# Fitting a helical minibinder to a PC4/YdbC family protein

The chemical problem at this site was to cover a broad hydrophobic surface, spread over strands and helices, while accommodating the lysine, arginine and acidic side chains that accompany it. The target was a PC4/YdbC family ssDNA-binding protein from Microvirga sp. HBU67558, and the binder was a three-helix miniprotein of 63 residues.

Target sequence: MQRETPETIIATIPKNGSEEIRVRLNEYRRDYYVDLRVFAAFKSDDPERQPTKKGVSVHIGKLDELMDALVQARAEAERQGLLKHSEEQDWRALA

Starting binder: FSFSFERLLGMSQRELARFLLYFLEGLLPVLRQAAKRGNEQAKEMAETVEEIIEAIRNALKNS

Predicted starting complex, target first:
Amino acid sequence: MQRETPETIIATIPKNGSEEIRVRLNEYRRDYYVDLRVFAAFKSDDPERQPTKKGVSVHIGKLDELMDALVQARAEAERQGLLKHSEEQDWRALA
Amino acid sequence: FSFSFERLLGMSQRELARFLLYFLEGLLPVLRQAAKRGNEQAKEMAETVEEIIEAIRNALKNS
Repeated sequence: MQRETPETIIATIPKNGSEEIRVRLNEYRRDYYVDLRVFAAFKSDDPERQPTKKGVSVHIGKLDELMDALVQARAEAERQGLLKHSEEQDWRALA
Repeated sequence: FSFSFERLLGMSQRELARFLLYFLEGLLPVLRQAAKRGNEQAKEMAETVEEIIEAIRNALKNS
């Protein structure tokens, strides 16, 4: 396996037979990003999946602030009835 | 309290999947509101987030 860009795969989530979602820690220009992205197999004779344009990257220095804001935004969205599938569990119960 | 990156690295894949689902489900209504106001990038992002949410739900259901 050859990788020119440093990356660490944190998790792989199956999507379908040719696609999966990868959570990665990527380094770019001496900064680190958490990347959530669809990977797909494009060649029939090479099953290795490649990154697609479908994804998001968040600079690691912004992650804590973003998560705090999203927790607050989610609580407000739920109060306003904007969430479609409000499960009984919240993210704090995942551990 | 902030959610630290170090806690993220310590999660199992199942824990991370549930965390991401919570995160993305919170993000989706924001993207949909921006898309309603004509933001084309938000519309495309909402479609991507919906696909990822569905994939995560399926993976959690099958695990």

All structures and binding effects described here were predicted, and none is an experimental observation. In each trial a script introduced mutations into the parent, meaning the best design so far, and they were carried forward only if the variant outscored it.

## Trial 1: A17G + E51F

A17G + E51F scored below the parent. Binder Glu51, on helix 3, had formed salt bridges with target Lys15 and Lys54, while binder Ala17 had no steady contact. The variant could not be placed reliably, but lost charge pairing and a helix-loosening glycine were both plausible costs.

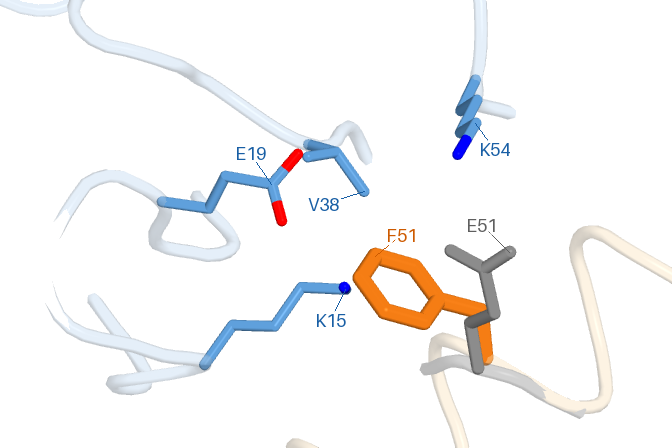
E51F overlaid on the parent's pose, with the old side chain gray, the new one orange, and target Lys15, Glu19, Val38 and Lys54 blue. The close-ups each come from a single predicted structure, whose polar contacts are dashed; the text counts only contacts that most of the models share.

## Trial 2: T48Y + R57S

Computed binding went down with T48Y + R57S, and the pose became uncertain. Binder Thr48 had rested against target Lys54, where a tyrosine may have been too bulky. Binder Arg57 had no regular partner, though its replacement could also have mattered.

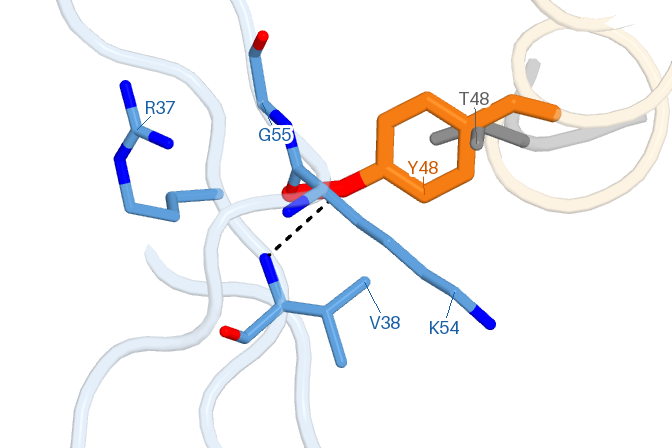
T48Y beside target Arg37, Val38, Lys54 and Gly55.

## Trial 3: A17Y + T48E

A17Y + T48E was inferior by the score. Glutamate in place of binder Thr48 might have paired with target Lys54, but no dependable pose emerged to show it. The parent's contacts did not explain the drop.

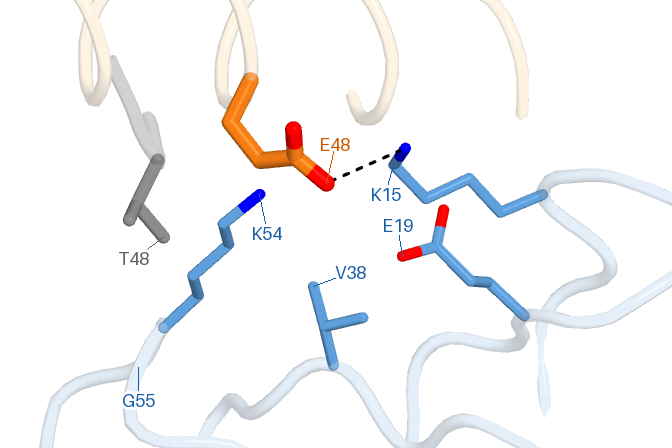
T48E among target Lys15, Glu19, Val38 and Lys54.

## Trial 4: F5V + L8A

F5V + L8A lowered computed binding. On binder helix 1, Phe5 had covered target Leu25 and Ile60, and Leu8 had met target Val34. Shortening both probably left this patch underfilled, although the variant's placement was unresolved.

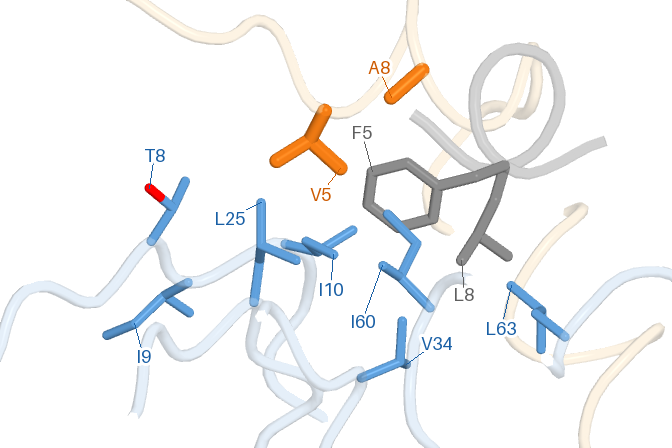
F5V + L8A overlaid on the parent's pose, near target Ile10, Leu25, Val34 and Ile60.

## Trial 5: Q13L + L20F

The Q13L + L20F variant scored below the parent and had no convincing pose. Binder Gln13 had lain against target Ala11, while binder Leu20 only grazed target Ile13, Val23 and Leu36. Such light contact need not have meant room for a rigid ring.

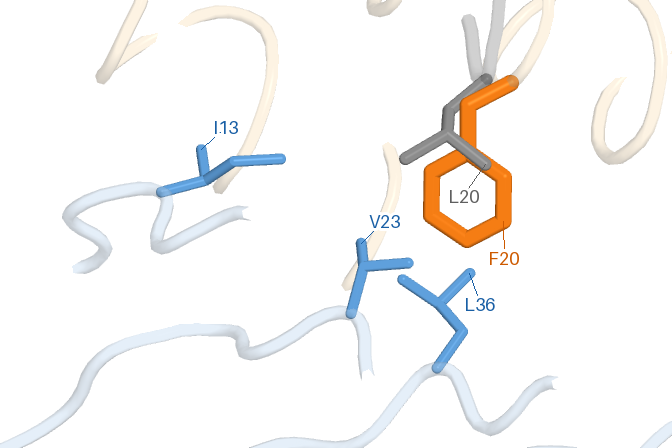
L20F overlaid on the parent's pose, facing target Ile13, Val23 and Leu36.

## Trial 6: F3D + F5N + Q13W

With F3D + F5N + Q13W, computed binding fell. Polar groups replaced the binder rings that had met target Trp91, Leu25 and Ile60, and an indole replaced the glutamine beside target Ala11. Lost hydrophobic burial was a reasonable guess, with no trustworthy structure to check it against.

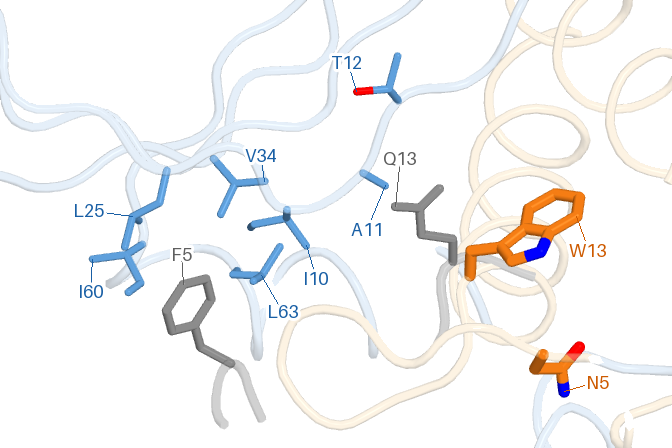
Q13W and F5N overlaid on the parent's pose, with target Ala11, Thr12, Leu25 and Ile60.

## Trial 7: F5W + F23S

F5W + F23S was inferior to the parent by the score, and its docking was unclear. Binder Phe23 had nestled against target Leu66, Met67 and Leu70, a surface that serine could hardly cover. The larger ring at binder position 5 may also have contributed.

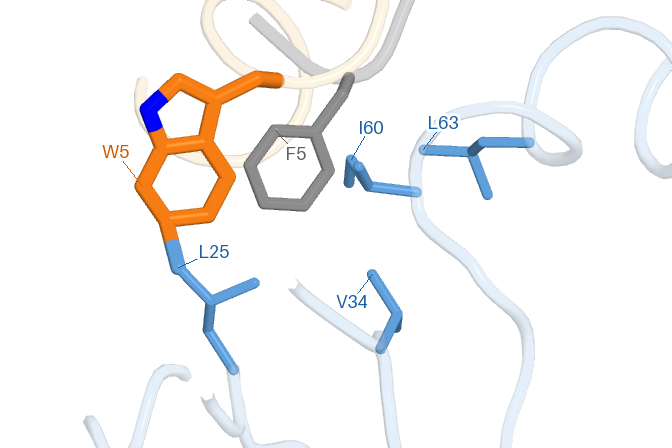
F5W near target Leu25, Val34, Ile60 and Leu63.

## Trial 8: E15W + A55H

Computed binding dropped for E15W + A55H. Binder Glu15 had only brushed target Leu94 and Ala95, whereas binder Ala55 sat against target Lys15. Histidine may have crowded that spot, but the model was too uncertain to tell.

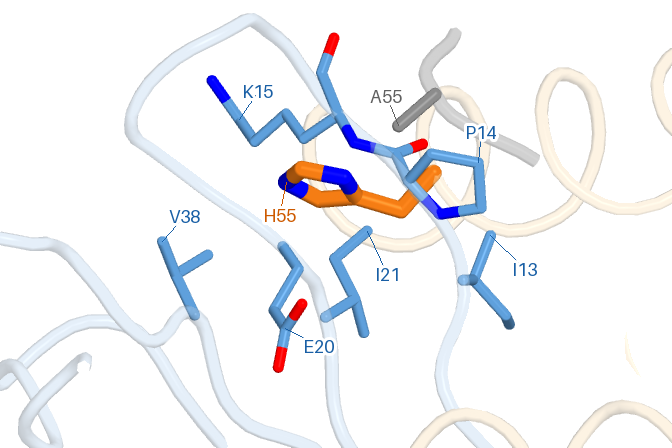
A55H overlaid on the parent's pose, by target Ile13, Pro14, Lys15 and Ile21.

## Trial 9: E15F + L27F

E15F + L27F scored below the parent, without a well-defined binding mode. Binder Leu27 had touched target Leu70, and phenylalanine perhaps fitted there less well. As in the previous trial, binder Glu15 also became aromatic, so either change could have been responsible.

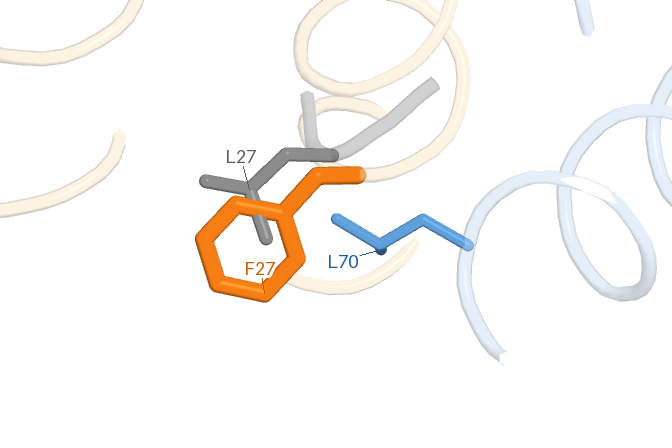
L27F overlaid on the parent's pose, next to target Leu70.

## Trial 10: L20D + E51I

L20D + E51I sent computed binding down and left the pose in doubt. Judging from the parent, it put a carboxylate near hydrophobic target Ile13, Val23 and Leu36, and removed the one paired with target Lys15 and Lys54. Both changes looked unfavorable.

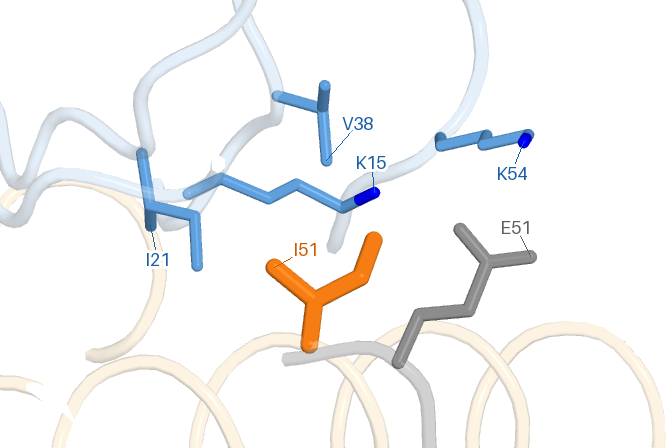
E51I overlaid on the parent's pose, with target Lys15, Ile21, Val38 and Lys54.

## Trial 11: S2H + Y22W

S2H + Y22W scored about level with the parent, so the starting design stayed. Binder Trp22 kept the tyrosine's packing against target Arg74 and Trp91 and added Met67 and Val71, but gave up target Asp90 and a backbone hydrogen bond to Arg74. Binder His2 found no lasting partner. Gains and losses may have cancelled.

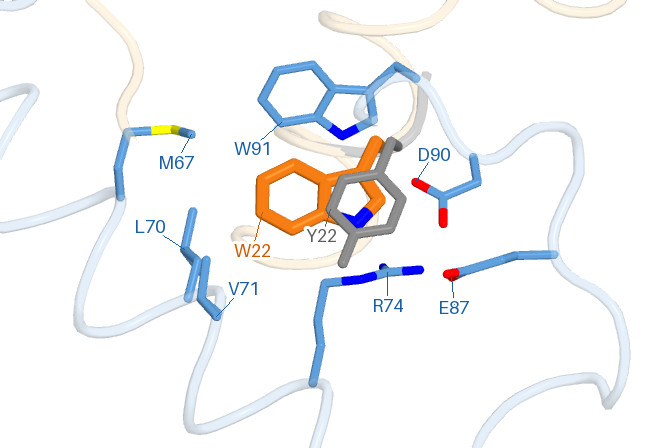
Y22W amid target Met67, Val71, Arg74, Asp90 and Trp91.

## Trial 12: F5P + L16I

F5P + L16I scored above the parent and replaced it. Binder Ile16 retained the leucine's contact with target Val23 and also reached Ile10 and Ala11. Binder Pro5 stayed on target Ile60 and exchanged Leu25 for Tyr32, while binder Leu9 took over target Leu25. Proline is often tolerated at the start of a helix, and this repacking suggested that a large ring was dispensable there.

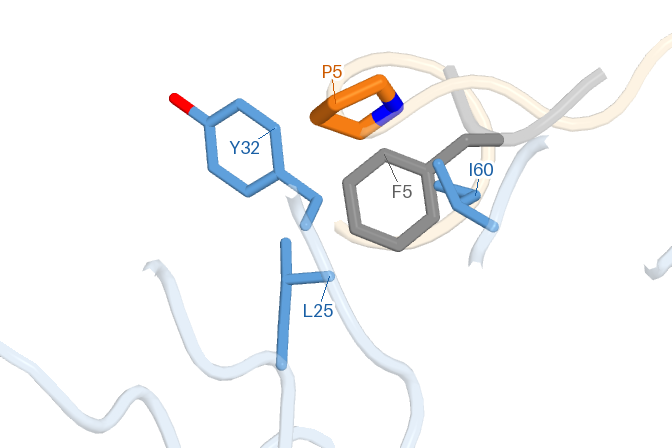
F5P with the old binder overlaid on the new pose, near target Leu25, Tyr32 and Ile60.

## Trial 13: S2H + L20V

Computed binding went up with S2H + L20V, and both were kept. Binder His2 now hydrogen-bonded to target Asp64, which serine had scarcely reached, and binder Val20 settled against target Leu36. A compact nonpolar residue seemed to suit position 20, consistent with the phenylalanine and aspartate trials, although neither mutation was tested alone.

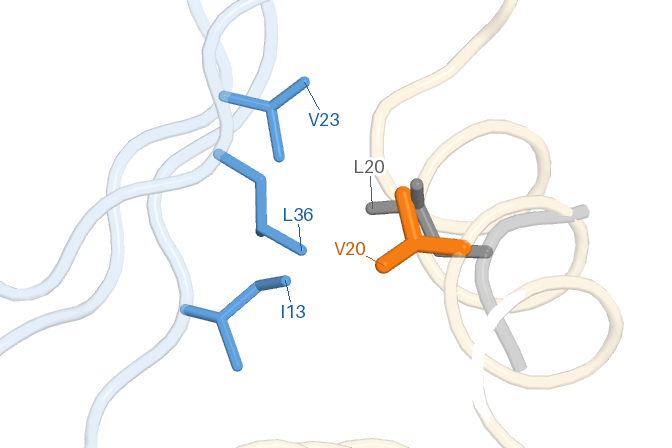
L20V facing target Ile13, Val23 and Leu36.

## Trial 14: P29V + A59Y

P29V + A59Y was superior by the score and became the parent. Binder Pro29 had by then lost steady contact, whereas valine met target Leu83. Binder Tyr59 spanned target Ile13 and Pro14, where alanine had reached only Pro14. Added nonpolar coverage at either position could have explained the gain.

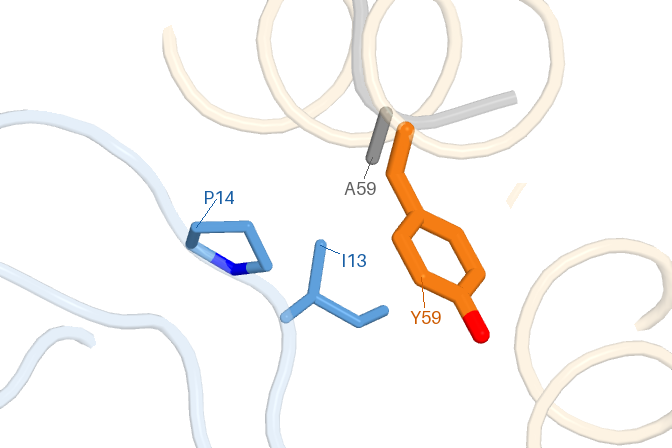
A59Y alongside target Ile13 and Pro14.

## Trial 15: V20R + Q33R + I56P

V20R + Q33R + I56P scored far below the parent and yielded no credible complex. Binder Val20 and Ile56 had contacted target Leu36 and Ile13, respectively, while binder Gln33 was peripheral. A charge facing the hydrophobic strands and a proline well inside helix 3 were the likely liabilities.

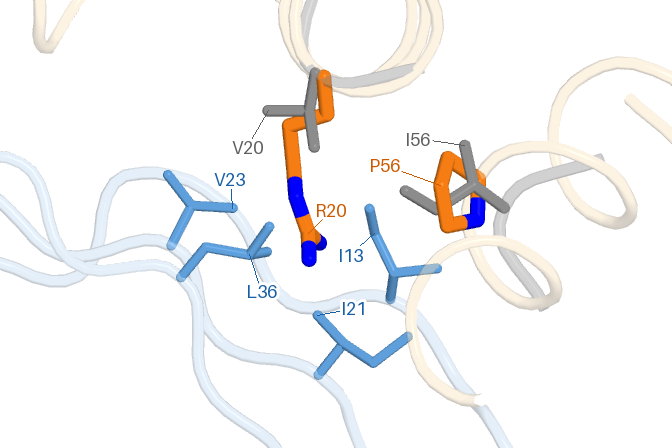
V20R and I56P overlaid on the parent's pose, with target Ile13, Ile21, Val23 and Leu36.

## Trial 16: F1I + Q13M

Computed binding went down sharply with F1I + Q13M. Binder Met13 still touched target Ala11 and Thr12 but lacked glutamine's hydrogen bond to the Thr12 backbone. Binder Ile1 kept target Trp91 while losing Arg92 and Ala95, and binder Leu9 left target Leu25. The missing hydrogen bond was a plausible cause, though it was not isolated.

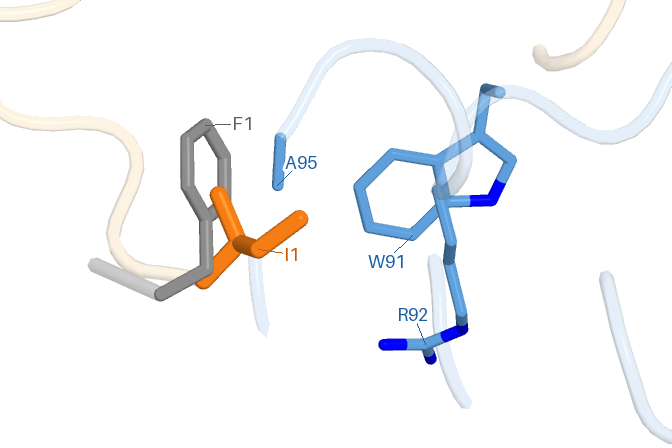
F1I near target Trp91, Arg92 and Ala95.

## Trial 17: F1N + F19V + Y22W

F1N + F19V + Y22W scored above the parent and was carried forward. Binder Trp22 preserved the tyrosine's contacts, including the backbone hydrogen bond to target Arg74, and added target Leu70 and Leu94. Binder Val19 largely withdrew from target Leu63 and Met67, while binder Phe3 picked up Met67. Since Y22W had brought no gain alongside S2H, the smaller neighbor may have made room for the indole, although the parent had also changed.

Binder Asn1 gave up the phenylalanine's packing, and binder Leu9 again left target Leu25. That these losses were tolerated here pointed toward Q13M as the previous trial's problem.

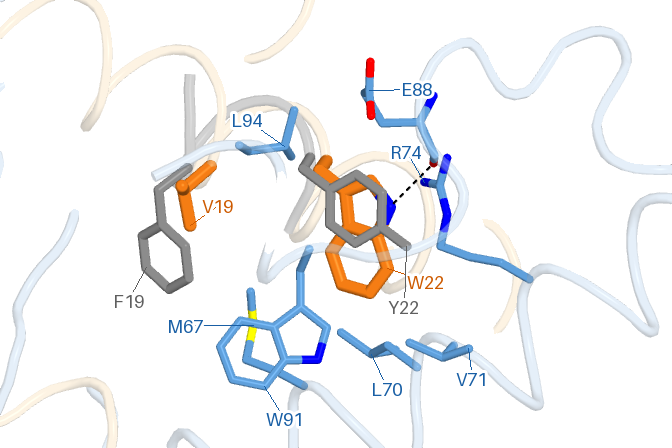
Y22W and F19V with target Met67, Leu70, Val71, Arg74, Trp91 and Leu94.

## Trial 18: L8Y + W22L

L8Y + W22L was far inferior by the score. Binder Leu22 held only target Arg74 and Trp91, without the hydrogen bond, and binder Tyr8 lost the leucine's contacts with target Ile10 and Val34. The pose shifted, and binder Phe3 came away from target Leu63, Met67 and Trp91, suggesting that one or both replaced residues had helped orient the binder.

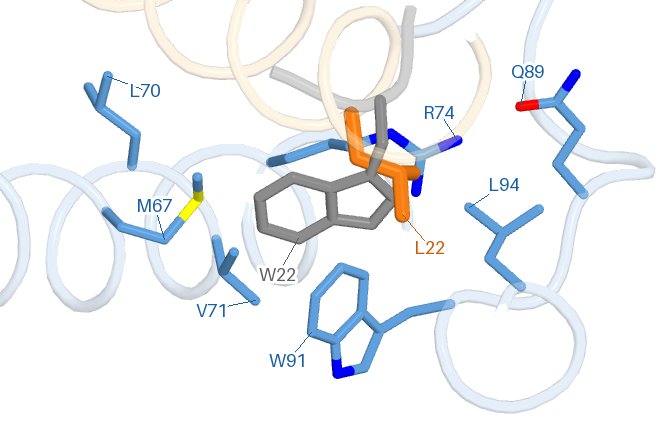
W22L among target Met67, Leu70, Val71, Arg74, Trp91 and Leu94.

## The final design and what the target favors

The best design came from trial 17 and scored far above the start. It carried F1N + S2H + F5P + L16I + F19V + L20V + Y22W + P29V + A59Y.

Final binder: NHFSPERLLGMSQREIARVVLWFLEGLLVVLRQAAKRGNEQAKEMAETVEEIIEAIRNYLKNS

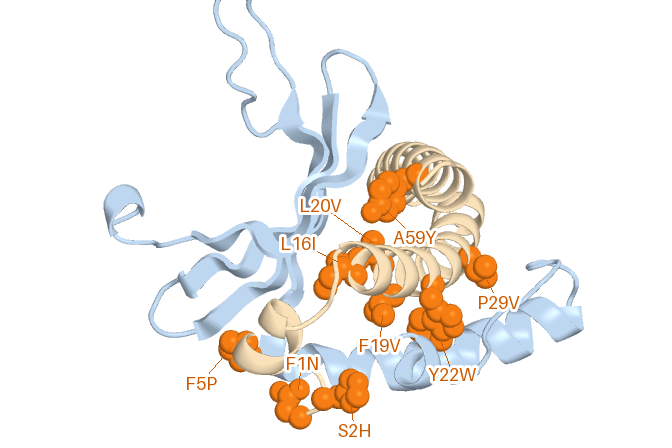
The final complex, with the target pale blue, the binder pale orange, and side chains that differ from the start as orange spheres.

Because mutations always came in groups, the preferences at single positions remained inferences. Against the target's helices, the predictions favored aromatic binder residues: Trp22 on the patch around target Val71, Arg74 and Trp91, Phe23 on target Leu66, Met67 and Leu70, and Phe3 by target Leu63. A small valine at binder position 19 accompanied that tryptophan.

Against the strands, they favored aliphatic side chains such as binder Leu8, Ile16, Val20, Ile52 and Ile56, with binder Tyr59 covering target Ile13 and Pro14. The preferred designs also kept their polar pairings: binder Gln13 with the target Thr12 backbone, binder Glu51 with target Lys15 and Lys54, and the never-mutated binder Glu25 with target Arg74.

The predictions disfavored variants that put charge or a large ring at binder position 20, shrank the aromatics at 22 or 23, replaced Leu8, Gln13 or Glu51, or placed proline inside helix 3.